The target is a bacterial winged helix DNA-binding domain-containing protein.

Target sequence: MFKELNPILHSQLRLAIMSILLTVEEAEFVYLKEKTQSTAGNLSVQLDKLSEAGYIEVEKSFVGKRPRTACRITAGGRKAMEEYVETLKEYLSGL

Starting antibody Fv, numbered sequentially along each chain: VH: QVQLLESGGGLVQPGGSLRLSCAASGFEFSYKPMSWVRQAPGKGLEWVSGIKGILDSTYYADSVKGRFTISRDNSKNTLYLQMNSLRAEDTAVYYCARARIEASTDEGYAYWGQGTLVTVSS VL: QSVLTQPPSASGTPGQRVTISCSGSSSNIGGYDVSWYQQLPGTAPKLLIYKNSNRASGVPDRFSGSKSGTSASLAISGLQSEDEADYYCSAYDSIIGFFVFGGGTKLTVL

This is the structural model for those sequences.
């Protein structure tokens, strides 16, 4: 019997965002948009969902007059990704 | 404040084995891209091996494939290089290096250790 | 054995401009950013230039980088005696799956 994959993480774009955030110190919105090849609107919605789940922190600020949005993975997000990967391994080992 | 400290180098005979360690501090270590880069005496830098991502996916230069194994222990903030079947041409200073991505830029290898010498000689 | 090709040496006199070339392929420089490293004798390499043209912290503005096609160039203007060092280019390579280096260029200040 397979455990449920975390539905917050079981999304192509949200999984990509979290995978990137695991490997960097922090990432700006423009970097995430480029690396995920997403639209700004869709990316914003997905970042909100991840933030609401407590998996990322979003900091909005300015560099001069230019708005800056930066994201970091939380300890909760890191743990959720680890659990997602372990569950996925069970799915793949049963194939 | 980022520090990388290599250890485990020394003199070993051809065909022997050695394990290098790199103690890391000053950053969130888990899953970040890390590499071993070596430099033979009087020669240039050669990328040897790298590890990255949540699967700790491993990558090797052709010259070391099948003989060297990169790994890490995220709970100890330590990167390893297991070197087997050593040859004279593996004689080099081995550096631990961190590829850094911050904000909106890929910064390459911004952080390097001081290196540890491996000498393979009969 | 280097994936990226650099001239093995370069030279100049104090005050001159020197350039160091780096040649790659579509799997590396053609698709990815170039970084440059300075290595003084007996020391670890130091990041000099990243993202083709950005100077690392503390690097004088007489160092500059550029990229065109599958080639990159490091330029040093106002050459000084302390610039005598080995210089390496590096880029991600999509076939190897990690960053690779050029063979290095020994710069001599005459």
């Amino acid at each position: 019997m397979f455990k449920e994959l975390n539905p917050i993480l079981h999304s192509q774009l949200r999984l990509a965002i979290m995978s990137i955030l695991l490997t960097v110190e922090e990432a700006e919105f423009v970097y995430l948009k480029e690396k995920t090849q997403s639209t700004a609107g869709n990316l914003s919605v997905q970042l909100d969902k991840l933030s609401e789940a407590g998996y990322i922190e979003v900091e909005k600020s300015f560099v001069g007059k230019r708005p800056r949005t930066a994201c970091r993975i939380t300890a909760g997000g890191r743990k959720a990704m680890e659990e997602y990967v372990e569950t996925l391994k069970e799915y793949l080992s049963g194939l | 404040q980022v520090q990388l400290l290599e250890s485990g180098g020394g003199l070993v005979q051809p065909g022997g084995s050695l394990r290098l360690s790199c103690a890391a501090s000053g950053f969130e270590f888990s899953y970040k891209p890390m590499s071993w880069v070596r430099q033979a005496p009087g020669k240039g830098l050669e990328w040897v091996s790298g590890i990255k991502g949540i699967l700790d996916s491993t990558y090797y230069a052709d010259s070391v494939k099948g003989r060297f194994t990169i790994s890490r222990d995220n709970s100890k903030n330590t990167l390893y290089l297991q070197m087997n079947s050593l040859r004279a041409e593996d004689t080099a200073v081995y550096y631990c290096a961190r590829a850094r991505i911050e904000a909106s830029t890929d910064e390459g290898y911004a952080y390097w250790g001081q290196g540890t010498l491996v000498t393979v000689s009969s | 054995q280097s994936v990226l090709t650099q001239p093995p040496s370069a030279s100049g006199t104090p005050g001159q401009r020197v350039t160091i070339s780096c040649s790659g392929s579509s799997s590396n420089i053609g698709g990815y950013d170039v970084s440059w490293y300075q290595q003084l004798p007996g020391t670890a390499p130091k990041l000099l230039i990243y993202k083709n043209s950005n100077r690392a912290s503390g690097v004088p503005d007489r160092f500059s980088g550029s990229k065109s096609g599958t080639s990159a160039s490091l330029a040093i203007s106002g050459l000084q005696s302390e610039d005598e060092a080995d210089y390496y280019c590096s880029a991600y390579d999509s076939i190897i799956g990690f960053f690779v280096f050029g063979g290095g260029t020994k710069l001599t200040v005459l």

All structures of the target with its binder are computed models, and every binding outcome is a prediction drawn from them, not a measurement.

The first candidate carries heavy Y31L in CDR-H1, where the tyrosine lies against target L22, R78 and E82 and hydrogen-bonds to E82. The result is a large predicted loss, and the starting design remains the incumbent. The variant cannot be placed reliably on the target, plausibly because leucine supplies neither the broad ring nor the hydroxyl.

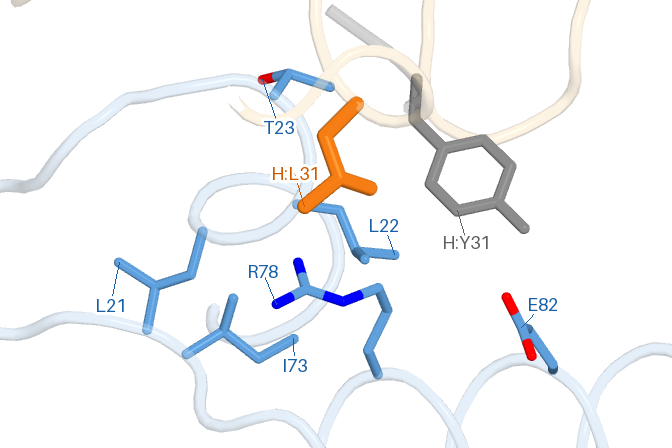
Heavy Y31L is overlaid on the incumbent's pose, with the old side chain gray, the new one orange and target residues, including L22, R78 and E82, blue. The close-ups each come from a single predicted structure, whose polar contacts are dashed; the description keeps to bonds found in a majority of the models.

Heavy E102K reverses the charge of a CDR-H3 residue that only grazes target E26. This candidate is predicted to bind far better and becomes the incumbent. The lysine rests against E26, heavy I101 gains a backbone hydrogen bond with target E25, and heavy K32 and A103 gain packing on target L22 and A27, respectively. Replacing an acid with a base probably lets CDR-H3 settle against this acidic target loop.

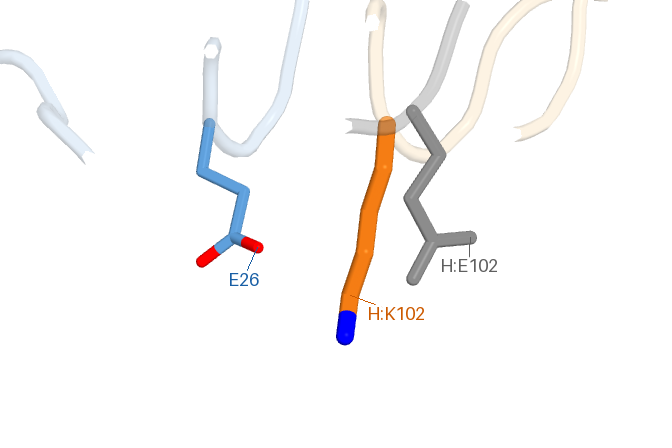
Heavy E102K is shown beside target E26.

Heavy L55A shortens a CDR-H2 side chain in marginal contact with target V85 and K89. The predicted effect is negative, and leucine stays. Alanine makes no lasting contact with the target, which suggests that even peripheral nonpolar cover on this helix is useful.

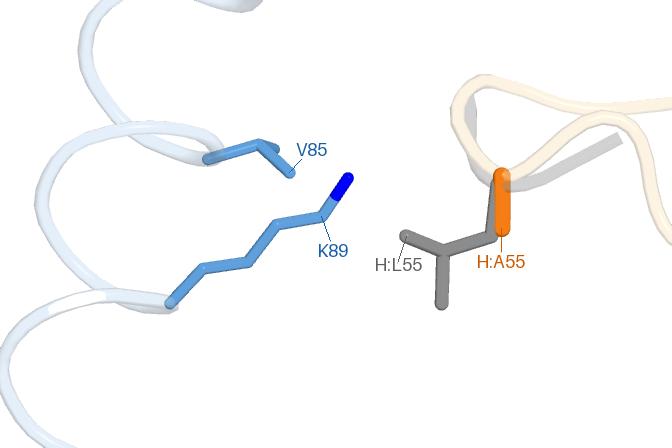
Heavy L55A is shown with target V85 and K89.

In CDR-H1, heavy K32G removes a lysine that hydrogen-bonds to the backbone of target L22 and lies along L22, T23 and V24. Predicted binding is essentially unchanged, and the incumbent stands. Glycine only brushes target T23 and heavy P33 loses its packing there, while heavy I101 gains packing on target E25. The lysine's contacts appear to be either dispensable or offset elsewhere.

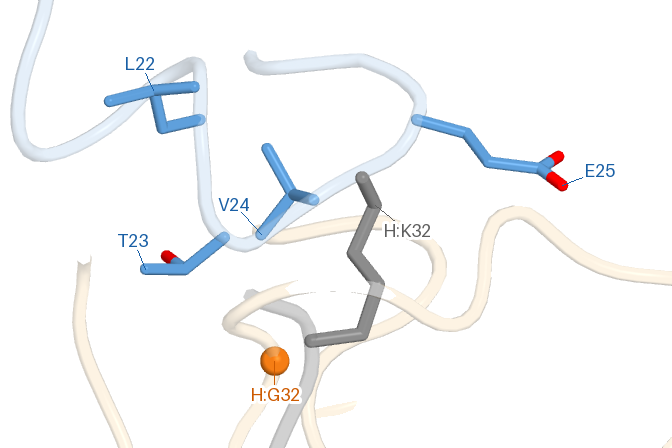
Heavy K32G appears alongside target L22, T23, V24 and E25.

Heavy F27L alters a CDR-H1 residue that has no consistent contact with the target. The candidate is inferior by the score and is set aside. Leucine makes no such contact either, but others shift: heavy K32 gains a hydrogen bond to the target V24 backbone, heavy R100 meets target E25, and heavy A103 loses its packing on V24. The phenylalanine may support the loop's shape, although the contacts do not clearly explain the loss.

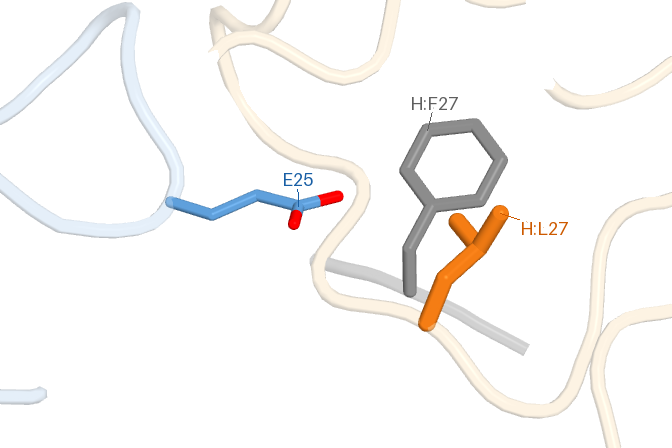
Heavy F27L is drawn with target E25.

Heavy I101V trims the CDR-H3 residue whose backbone pairs with that of target E25. The predicted effect is neutral, and the mutation is not kept. Valine retains the hydrogen bond and packs against E25, consistent with a main-chain interaction that tolerates a small change of nonpolar side chain.

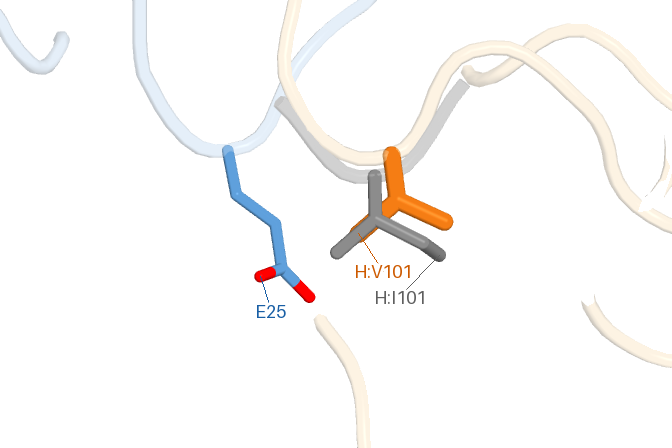
Heavy I101V is shown next to target E25.

Heavy Y31R puts a long, positively charged side chain in place of the ring that contacts target L22, R78 and E82. It is predicted to bind far worse, so tyrosine stays. No dependable binding arrangement emerges. Arginine could in principle pair with E82, but it probably replaces the ring's packing poorly and may be repelled by R78.

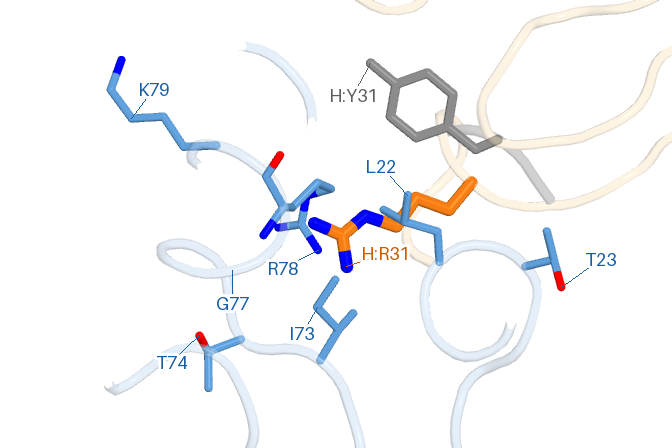
Heavy Y31R is overlaid on the incumbent's pose near target L22, T23 and R78.

Heavy G53Q adds a polar side chain in CDR-H2, where glycine lightly touches target T23. A large predicted loss follows, and the candidate is dropped. The model gives no trustworthy placement, perhaps because the loop passes too close to the target to accommodate glutamine.

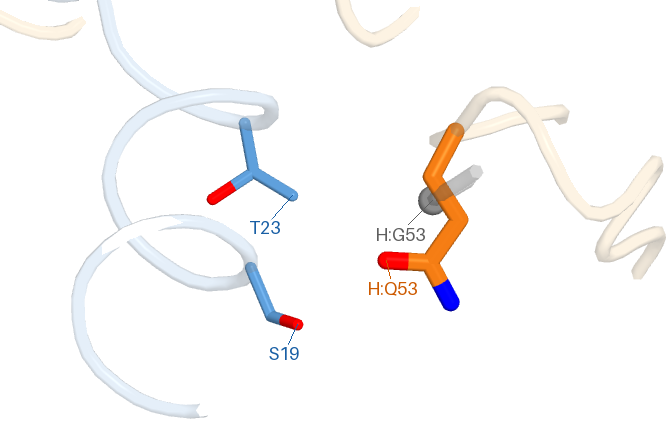
Heavy G53Q is shown with target S19 and T23.

Heavy Y31L/I54L/I101Y changes all three heavy-chain CDRs. In the incumbent, heavy Y31 contacts target L22, R78 and E82, heavy I54 sits against target L22, M81, E82 and V85, and heavy I101 bonds to the target E25 backbone. The combination is far inferior by the score and is not adopted. Its position on the target is uncertain. Heavy Y31L was already damaging alone and could account for the result, so the other mutations cannot be judged.

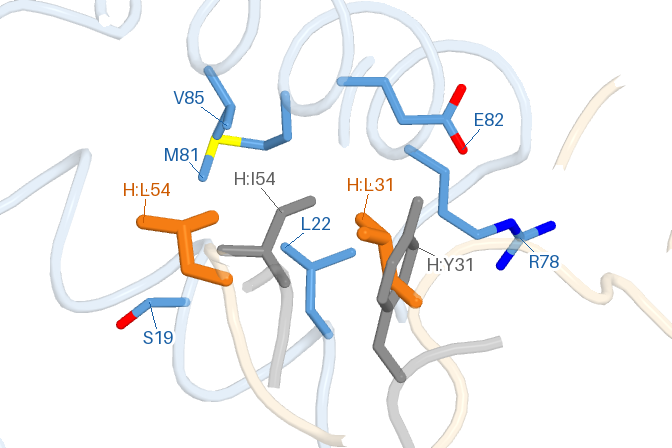
Heavy Y31L/I54L is drawn with target L22, R78, M81, E82 and V85.

Heavy K32D substitutes an acid for the lysine that runs along target L22, T23 and V24 and bonds to the L22 backbone. The predicted effect is strongly negative, and lysine is retained. The complex no longer models convincingly. Since glycine is tolerated here, the likely cause is the aspartate itself, which would bring negative charge toward backbone carbonyls and target E25.

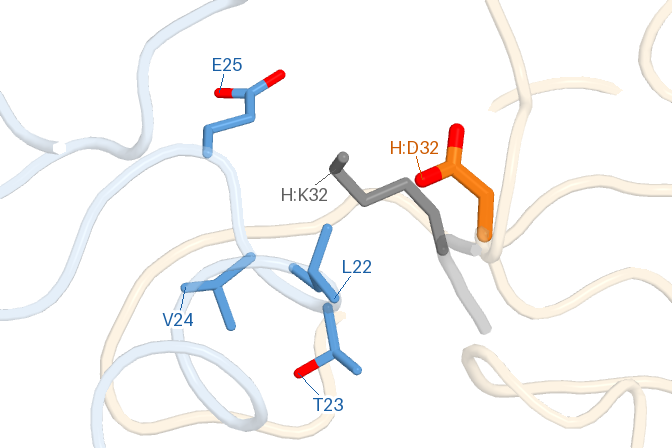
Heavy K32D appears with target L22, T23, V24 and E25.

Heavy I54V takes one carbon from the CDR-H2 side chain seated among target L22, M81, E82 and V85. The candidate is predicted to bind much worse, leaving the incumbent in place. Valine still reaches L22 and V85 but loses M81 and E82. This largely hydrophobic patch between helices seems to need the full reach of isoleucine.

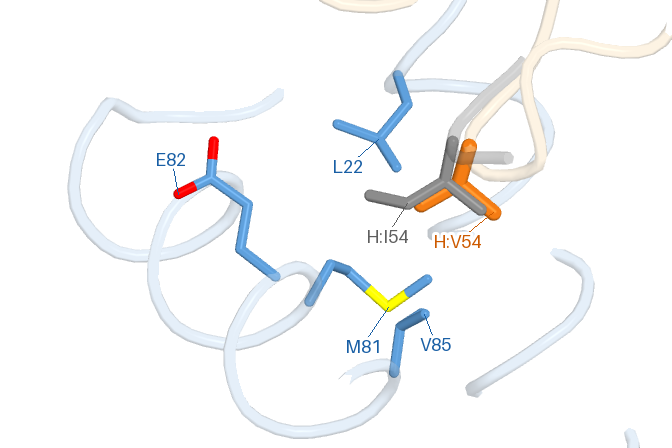
Heavy I54V is shown among target L22, M81, E82 and V85.

Heavy Y31N exchanges the tyrosine on target L22, R78 and E82 for a small amide. The predicted loss is large, and the mutation is discarded. No reliable pose is found. Nonpolar, basic and polar replacements have now all fared badly, suggesting that the site favors ring packing together with a hydroxyl that reaches E82.

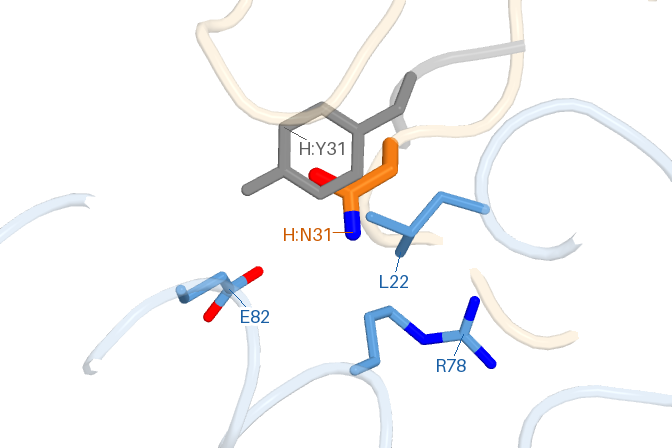
Heavy Y31N is drawn beside target L22, R78 and E82.

The next candidate combines heavy I101L with light S53N/F99N. Heavy I101 shares a backbone hydrogen bond with target E25, whereas the light-chain residues, in CDR-L2 and CDR-L3, make no persistent target contact. The predicted effect is positive, and all three mutations enter the incumbent. Leucine keeps the bond and adds packing on E25, while neither asparagine engages the target. That packing may help, but valine added it with no gain, and no single mutation can be credited.

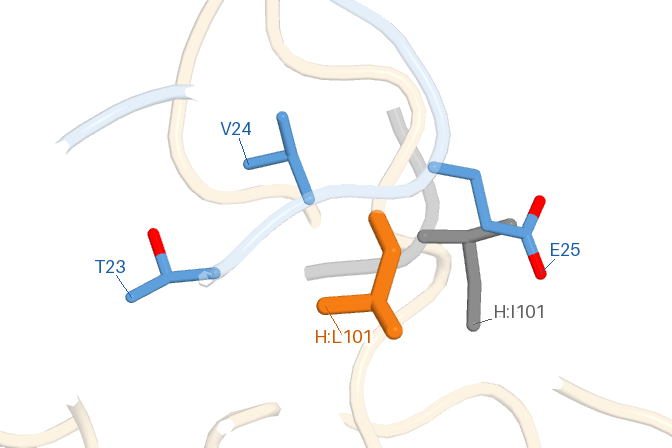
Heavy I101L is shown with target T23, V24 and E25.

Heavy G53L places a bulky nonpolar side chain at the glycine that skims target T23. By the score it is far inferior, and glycine stays. The binder again lacks a credible placement. With glutamine and leucine both disfavored, the likely constraint is space, or a backbone shape that only glycine adopts easily.

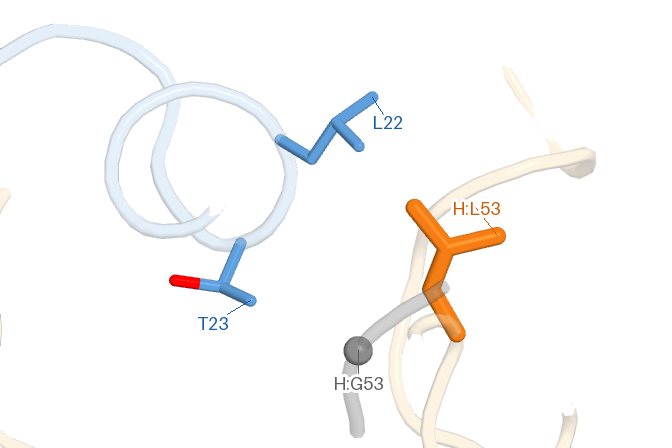
Heavy G53L appears next to target L22 and T23.

Heavy L101E introduces an acid where leucine packs against target E25 and bonds to its backbone. This candidate is predicted to bind worse and is not kept. The hydrogen bond survives, but the packing is lost. Glutamate probably suits the acidic target loop less well than isoleucine, valine or leucine does.

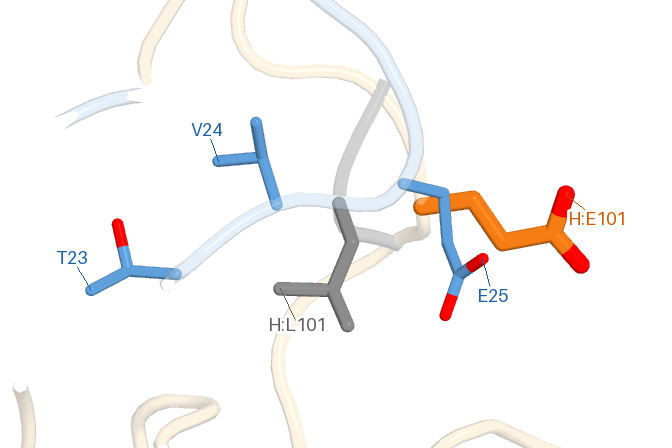
Heavy L101E is drawn with target T23, V24 and E25.

Heavy A99P changes a CDR-H3 residue with no sustained target contact. It yields a predicted gain and becomes the incumbent. Proline does not engage the target either, but its neighbors rearrange. Heavy K102 trades packing on target E26 for a salt bridge with target E25, and heavy A103 leaves target V24 and Y31 for target E28. Proline may act indirectly, by restricting the loop to a favorable shape.

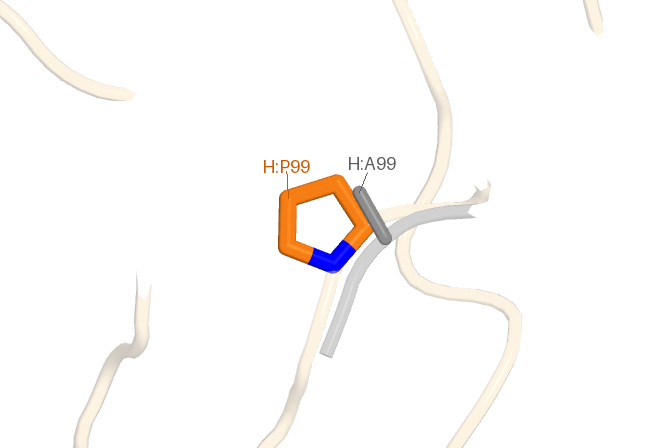
Heavy A99P is shown with no target residue near enough to draw.

Heavy T105V swaps a hydroxyl for a methyl group at a CDR-H3 position in faint contact with target Y31. Predicted binding stays about level, so threonine remains. Valine makes only glancing contact with target T23, V24 and Y31, apparently too little for the change in polarity to matter.

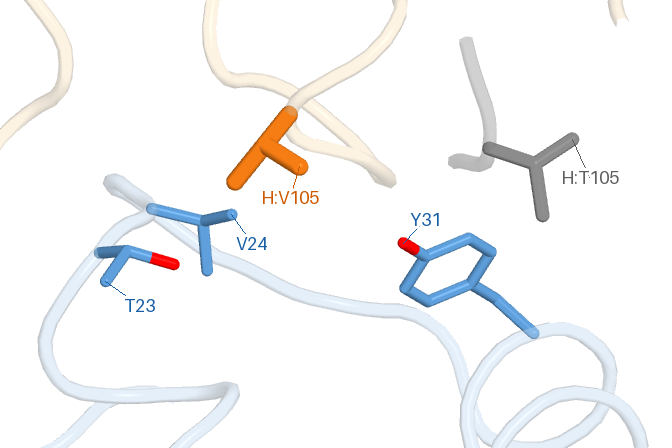
Heavy T105V is shown near target T23, V24 and Y31, with the incumbent overlaid on the candidate's pose.

Heavy L101E/A103N is paired with light Y32R in CDR-L1. In the incumbent, heavy L101 rests on target V24 and bonds to the target E25 backbone, heavy A103 contacts target E28, and light Y32 just reaches target K35. The predicted effect is strongly negative, and the incumbent is unchanged. No well-defined complex results. Heavy L101E probably contributes, given its earlier loss alone, but the three effects cannot be separated.

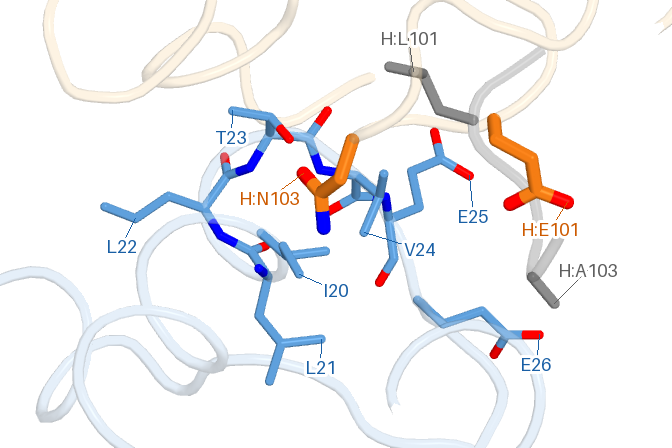
Heavy L101E/A103N is overlaid on the incumbent's pose beside target residues I20 through E26.

The best design overall carries heavy A99P/I101L/E102K and light S53N/F99N. It is predicted to bind far better than the starting design, and its interface is modeled with confidence.

Final design: VH: QVQLLESGGGLVQPGGSLRLSCAASGFEFSYKPMSWVRQAPGKGLEWVSGIKGILDSTYYADSVKGRFTISRDNSKNTLYLQMNSLRAEDTAVYYCARPRLKASTDEGYAYWGQGTLVTVSS VL: QSVLTQPPSASGTPGQRVTISCSGSSSNIGGYDVSWYQQLPGTAPKLLIYKNNNRASGVPDRFSGSKSGTSASLAISGLQSEDEADYYCSAYDSIIGFNVFGGGTKLTVL

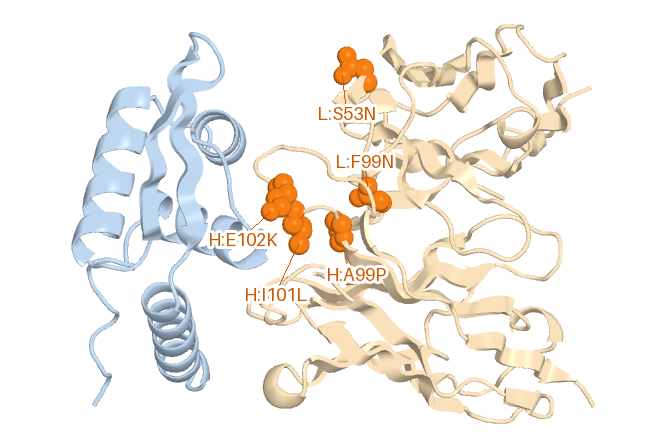
The whole final complex is shown with the target pale blue, the binder pale orange and the side chains that differ from the start as orange spheres.

The predictions favor a binder whose heavy chain engages two neighboring surfaces of this target. On the helices, they favor tyrosine at heavy 31, covering target L22 and R78 and bonding to target E82, and isoleucine at heavy 54, filling the patch formed by target L22, M81, E82 and V85. Beside that isoleucine, glycine is preferred at heavy 53 and leucine over alanine at heavy 55. Heavy E28 also forms a salt bridge with target R78 and heavy P33 rests on target T23, although neither was varied.

Along the acidic target loop, the predictions favor positive charge and backbone pairing. Lysine at heavy 102 joins heavy R98 in salt bridges to target E25, while an aliphatic residue at heavy 101 bonds to the E25 backbone. Away from direct contact, proline at heavy 99 and phenylalanine at heavy 27 are preferred, possibly for loop shape. The changes to avoid are acids at heavy 32, 101 or 102, added bulk at heavy 53, a shorter side chain at heavy 54 and loss of the tyrosine at heavy 31.